Biochemist: The target is a pyridoxamine 5'-phosphate oxidase family protein from Fulvivirga.

Target sequence: MLGKLNSFQCERLFLSETYGRLGCHSEDRTYVIPVSYVYSDGKIYGYTIEGLKIEMMRKNPKVCIQVDHIEDLAHWQSVIAWGEFRELKGKEADDAIHLLTNRLHPFRNSSTSRPKHGLERVQESYSPNSRMIAYEITISEMTGRFEKSQ

Starting minibinder, our first template: DYSGATTEAEAKAALAKAAKGPLRFLVYLFEAVGENPRFSPDFKKKFGREVVAAAVRNKDRYSESDKKLHYRQFAKAADGLGLSKAEVEAMLAQ

This is the structural model for those sequences.
Amino acid sequence: MLGKLNSFQCERLFLSETYGRLGCHSEDRTYVIPVSYVYSDGKIYGYTIEGLKIEMMRKNPKVCIQVDHIEDLAHWQSVIAWGEFRELKGKEADDAIHLLTNRLHPFRNSSTSRPKHGLERVQESYSPNSRMIAYEITISEMTGRFEKSQ
Amino acid sequence: DYSGATTEAEAKAALAKAAKGPLRFLVYLFEAVGENPRFSPDFKKKFGREVVAAAVRNKDRYSESDKKLHYRQFAKAADGLGLSKAEVEAMLAQ
Repeated sequence: MLGKLNSFQCERLFLSETYGRLGCHSEDRTYVIPVSYVYSDGKIYGYTIEGLKIEMMRKNPKVCIQVDHIEDLAHWQSVIAWGEFRELKGKEADDAIHLLTNRLHPFRNSSTSRPKHGLERVQESYSPNSRMIAYEITISEMTGRFEKSQ
Repeated sequence: DYSGATTEAEAKAALAKAAKGPLRFLVYLFEAVGENPRFSPDFKKKFGREVVAAAVRNKDRYSESDKKLHYRQFAKAADGLGLSKAEVEAMLAQ
């Protein structure tokens, strides 16, 4: 059956996933880019390299983020959230990076089949002088849809 | 827990708990009761108003961003409780 996710189900999907697609728009250009994130209390936190998407979001902070869980064509969930980008600095940036690191640490425990993963490996790939940007998206609206067999 | 209630008494107990917590818990309870066919239409409408009233009474505990997000979620879920969007929005504006 096809349906709509309620607000609780939308939050659960954001909480369970760690990767999504960030949509931004500036100067007649629309970009959709894969991102790692953590969801907490109506906010999305991310940590990424300086570049075009950050420049675009500085110019136009109205963004969306989409996450999904897809098993097959008949079993999937998808949520899109609209919100406002804000670049984080100082303690706010440190706190966001801590949330991102803690989200990924549970998947490194010896009892899982996931030996290594996203954020810590990404951080290890960048030089100490890389321009890494921590950011938040304050969500103002979200919608979700699903399909499942009866 | 936001959606375990199956009786009117359980729903009212869940409201008392959710009213002490973050605004999103009131939204989840509102949705859960509205979506549960075991509750009568009359109970859904009355309870829906009670949940929104609890959100209004507690509004000073909530951030402006939480209110912006979750007030929209109340409005979207209103039909499930037998309430109109406009009625829910009017209550939240108090």

The structures and binding effects discussed here, however plausible, are predicted rather than measured.

What does the binder replacement L69N do in the first trial?

Structural biologist: It is predicted to diminish binding greatly. L69, on the binder's fourth helix, lies against target I139, S140 and E141, whereas the asparagine variant has no reliable modelled placement. A polar amide probably suits this patch less than leucine's hydrocarbon does.

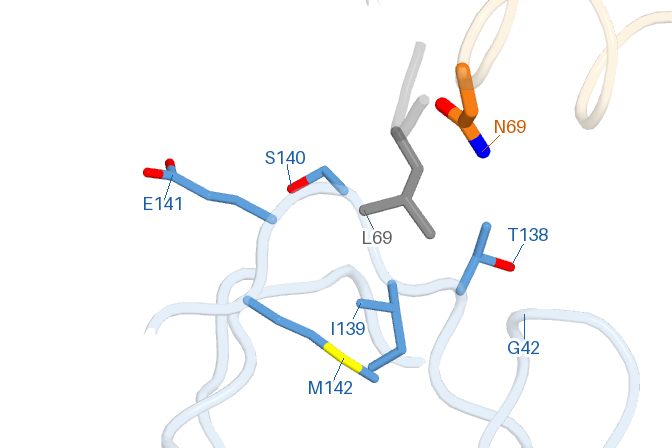
L69N near target I139, S140 and E141, with the old side chain gray, the new one orange and target residues blue. Only one of the repeated predictions is pictured each time, with dashes for its possible hydrogen bonds; a bond that most other predictions lack is treated as absent in the text.

Biochemist: And L69A, at the same position?

Structural biologist: It also underperforms badly in silico, with no convincing complex. Alanine is nonpolar but short, which suggests that reaching this target strand takes bulk as well as hydrophobicity. L69 stays.

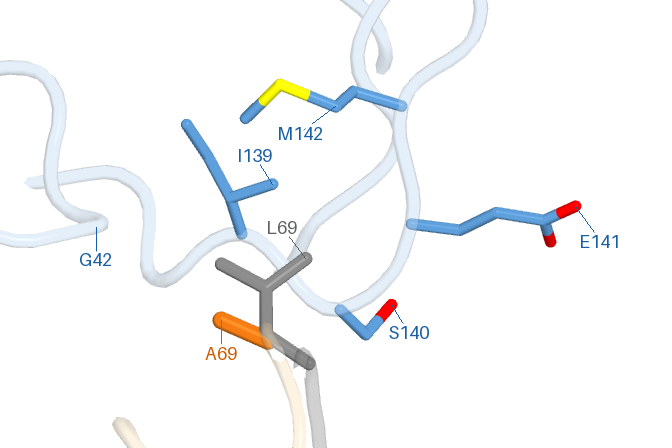
L69A beside target I139, S140 and E141.

Biochemist: What about E31F, on the second helix?

Structural biologist: Predicted binding diminishes sharply. Binder E31 rests against target N6 and S7, hydrogen bonding to the S7 side chain and the backbone of S7 and F8. Phenylalanine cannot make those bonds, which may be why its variant finds no settled position.

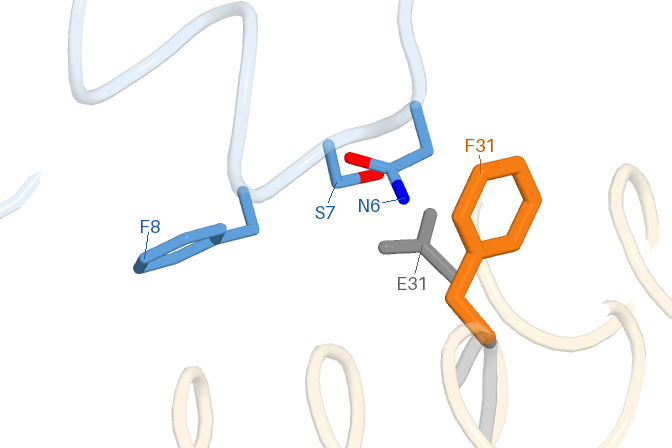
E31F beside target N6, S7 and F8.

Biochemist: How does Q73I fare?

Structural biologist: It underperforms by a wide margin in silico. Q73, on the binder's fourth helix, touches target S7, and with isoleucine the docking becomes uncertain. A branched, nonpolar side chain may be a poor neighbour for that serine.

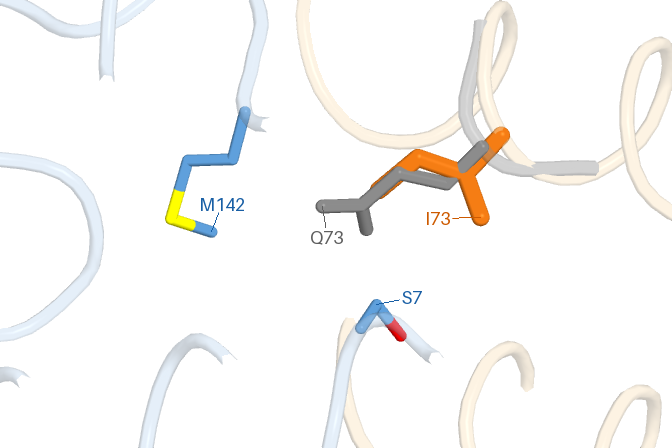
Q73I with target S7 and M142.

Biochemist: What happens with Y28K?

Structural biologist: It is predicted to diminish binding severely. Binder Y28, on the second helix, lies across target S7, F8 and E11 and hydrogen bonds to E11. Lysine could in principle pair with that glutamate, yet no dependable complex emerges, so charge apparently cannot substitute for the ring.

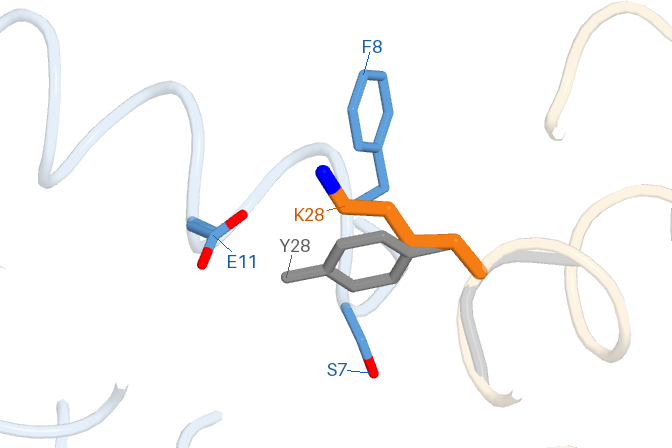
Y28K near target S7, F8 and E11.

Biochemist: And Y28N?

Structural biologist: This too underperforms heavily in silico, leaving the binder's position unresolved. Asparagine can hydrogen bond, but probably lacks the reach for target E11 and the surface to cover F8. The template keeps its tyrosine.

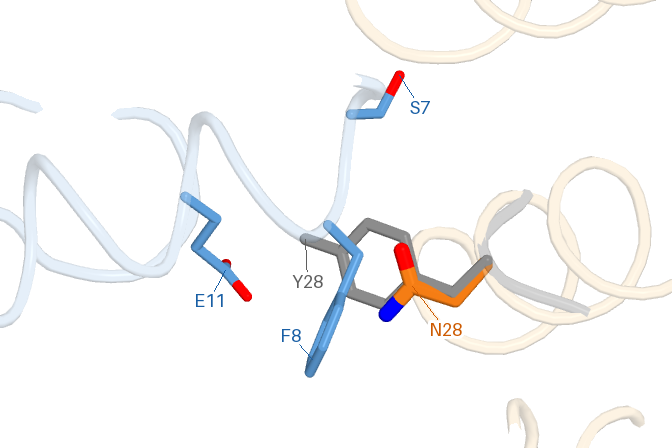
Y28N near target S7, F8 and E11.

Biochemist: What does Y2I do?

Structural biologist: Predicted binding is essentially unchanged. Y2, in the binder's opening loop, leans on target F8. Isoleucine makes no lasting contact, while binder R72 gains a hydrogen bond to target S140. The loop contact looks dispensable, but the replacement is not carried forward.

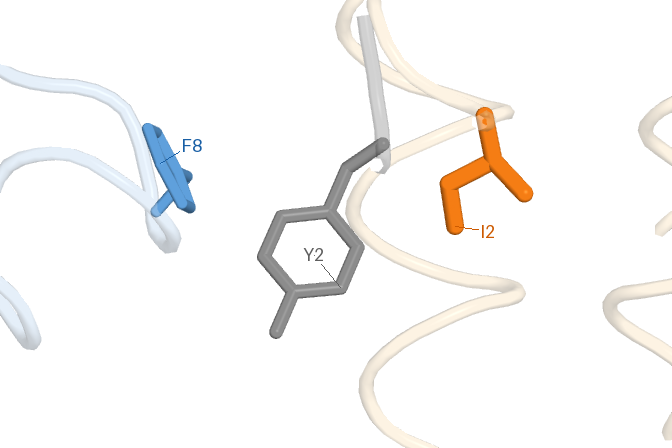
Y2I with target F8.

Biochemist: How about E31N?

Structural biologist: It underperforms markedly in silico, with no trustworthy bound arrangement. Asparagine is shorter than glutamate and neutral. Target S7 and F8 begin a helix, where exposed backbone amides generally welcome a negative charge, so either difference could matter.

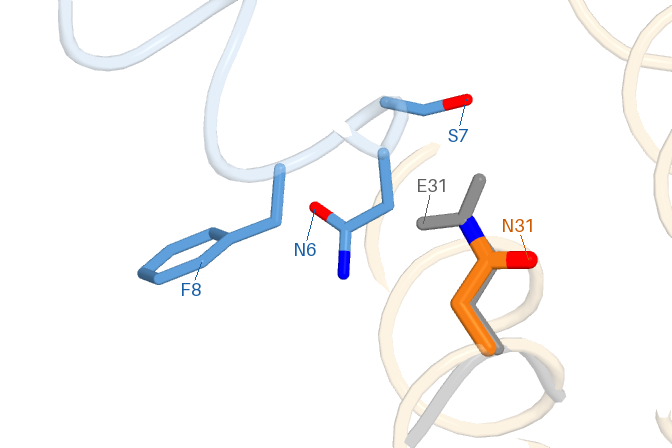
E31N alongside target N6, S7 and F8.

Biochemist: And E31D?

Structural biologist: Again, binding is predicted to diminish greatly, and the placement is uncertain. Aspartate keeps the charge but is one carbon shorter. Taken together, the replacements here suggest that the hydrogen bonds to target S7 and F8 need an acceptor with glutamate's reach.

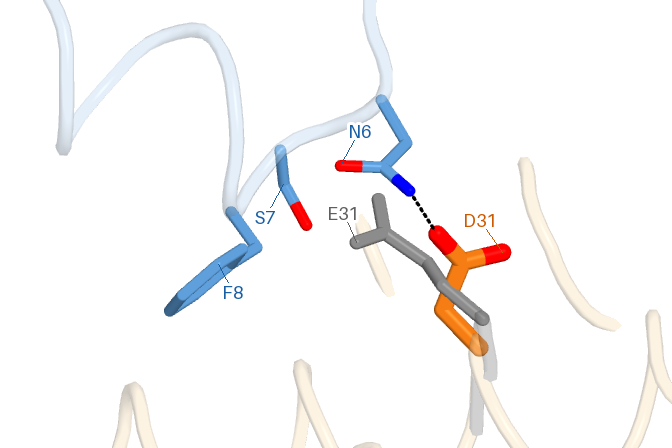
E31D alongside target N6, S7 and F8.

Biochemist: What comes of K76N?

Structural biologist: It outperforms the starting design in silico and becomes the template. K76, on the binder's fourth helix, hydrogen bonds to the backbone of target M142, while asparagine has no consistent partner. Losing a bond does not explain the gain, though it suggests that this bond is expendable.

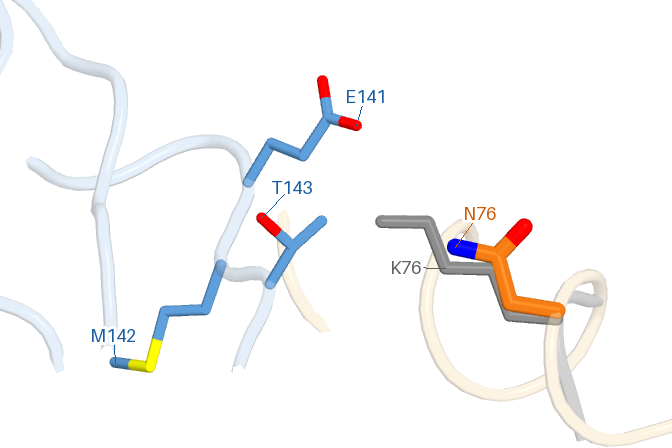
K76N near target E141, M142 and T143.

Biochemist: On that template, what does D66S do?

Structural biologist: It performs about equally in silico, so D66 stays. On the fourth helix, this aspartate only grazes target D41, whereas serine hydrogen bonds to it. Binder S65 and L69 gain contacts with target K43 and M142 respectively, and binder H70 hydrogen bonds to target E11. However, binder R24 loses its salt bridge to target E11, and binder E31 and L69 lose packing against target N6 and S140 respectively. These changes may cancel out.

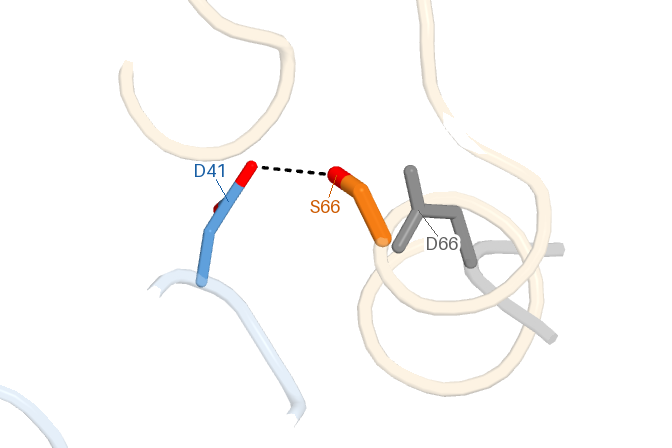
D66S with target D41.

Biochemist: And K68R?

Structural biologist: Predicted binding holds level, and the template is unchanged. From the fourth helix, either side chain rests on target S140, so arginine's broader charged tip seems to add nothing.

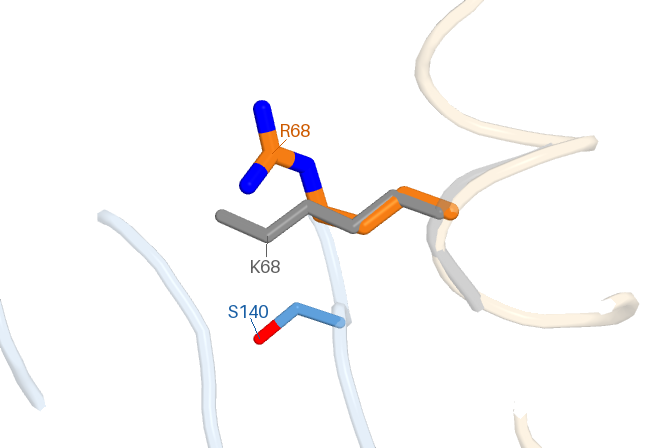
K68R with target S140.

Biochemist: How does Y28Q compare?

Structural biologist: It underperforms the template in silico. Glutamine retains the hydrogen bond to target E11 and the contact with F8, but loses the packing against S7. It seems to imitate tyrosine better than lysine or asparagine does, while still lacking the ring's broad surface.

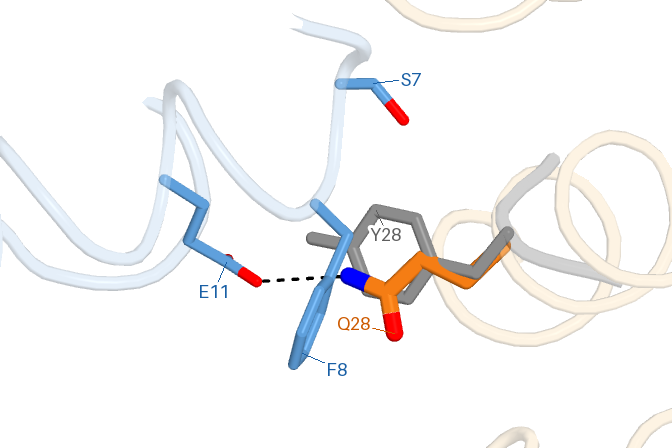
Y28Q beside target S7, F8 and E11.

Biochemist: What about R24L?

Structural biologist: This replacement is predicted to diminish binding drastically. R24, on the binder's second helix, forms salt bridges with target E11 and D41. Leucine offers this acidic patch no countercharge, a likely reason that no well-defined complex appears.

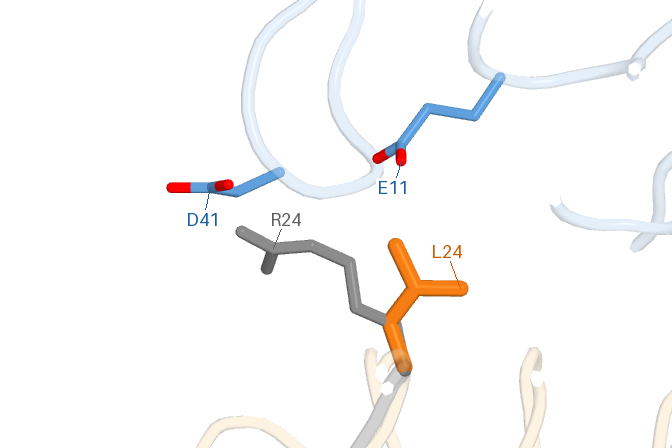
R24L near target E11 and D41.

Biochemist: And R24N?

Structural biologist: It likewise underperforms severely in silico, without a clear docking position. Polarity alone appears insufficient, and the target's acids probably call for arginine's charge, its length or both. R24 remains.

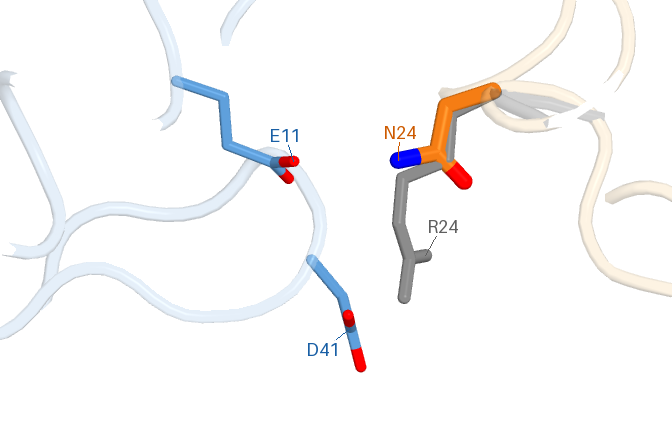
R24N near target E11 and D41.

Biochemist: What is the effect of A5L?

Structural biologist: It is predicted to boost binding, and joins K76N in the template. Neither alanine nor leucine at this loop position keeps contact with the target, but binder D1 now settles against target F8. Leucine may reposition the opening loop, though the contacts do not establish that.

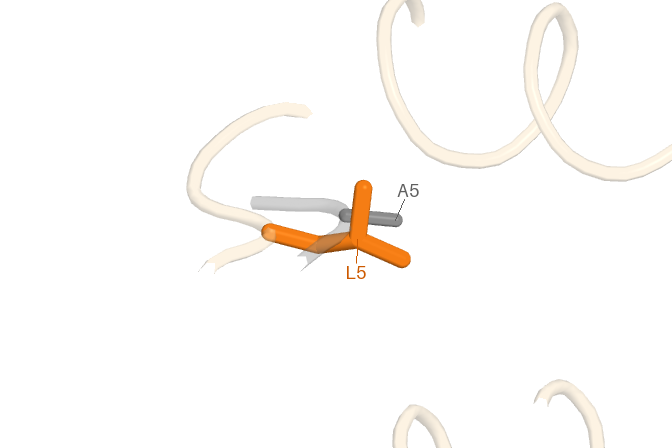
A5L, with no target residue close enough to be drawn.

Biochemist: What happens with R72M?

Structural biologist: It underperforms in silico and is dropped. R72, on the binder's fourth helix, hydrogen bonds to the backbone of target S140, and both lies against E141 and forms a salt bridge with it. Methionine preserves only the packing, which suggests that arginine's polar tip contributes.

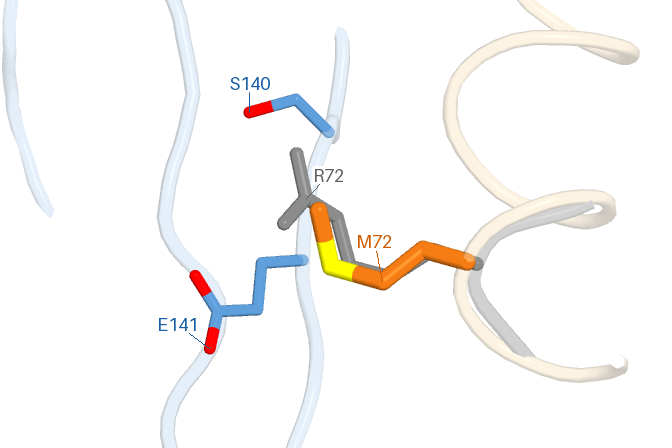
R72M beside target S140 and E141.

Biochemist: And H70R?

Structural biologist: It outperforms the template in silico and is kept. H70, on the fourth helix, has no persistent target contact, whereas arginine forms salt bridges with target E11 and D41. Binder R24 gives up its bridge to E11 but packs against D41, and binder Y28 gains packing against E11. The added positive charge at this acidic patch probably outweighs both the lost bridge and a new close approach between the like charges of binder D66 and target D41.

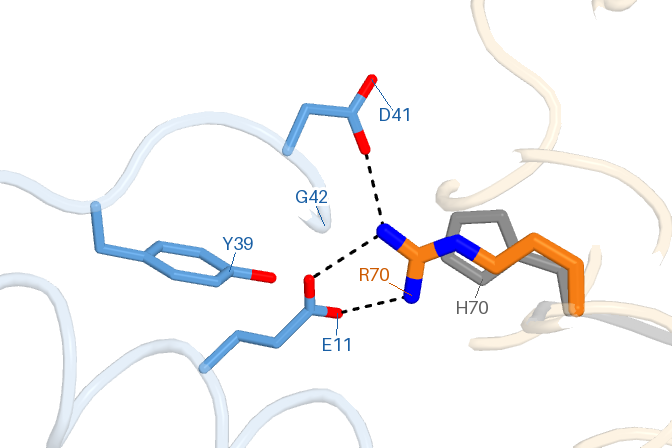
H70R among target E11, Y39, D41 and G42.

Biochemist: Which design is best overall?

Structural biologist: K76N+A5L+H70R, which far outperforms the starting design in silico and has a confidently predicted interface.

Its sequence: DYSGLTTEAEAKAALAKAAKGPLRFLVYLFEAVGENPRFSPDFKKKFGREVVAAAVRNKDRYSESDKKLRYRQFANAADGLGLSKAEVEAMLAQ

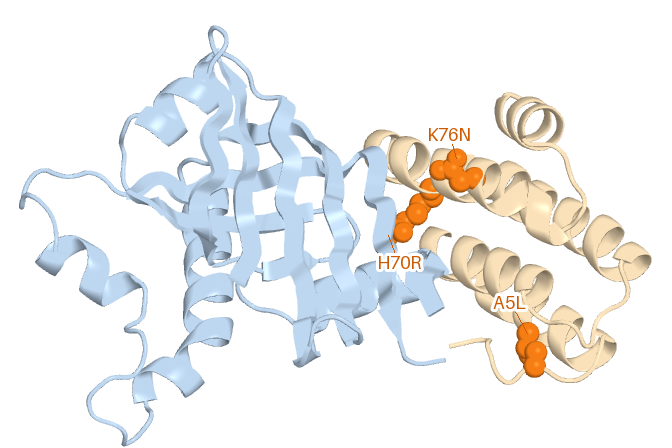
The whole final complex, with the target pale blue, the binder pale orange and the side chains changed by K76N+A5L+H70R as orange spheres.

Biochemist: So what does this target want from a binder?

Structural biologist: Where the target's helix begins, around S7 and F8, the predictions favor a full-length glutamate at binder position 31, glutamine at 73 and a tyrosine at 28 that also hydrogen bonds to target E11. At the acidic patch of target E11 and D41, they favor arginines at binder positions 24 and 70. Along the target strand from I139 to E141, they favor leucine's nonpolar bulk at binder position 69 and an arginine at 72 that engages both backbone and glutamate. Binder L5 and N76 also help in silico, without steady contacts of their own, while positions 2, 66 and 68 tolerate the replacements tried.

The predictions argue against shortening binder E31 or making it aromatic, removing the ring of Y28, making L69 small or polar, putting isoleucine at 73, or neutralizing R24 or R72.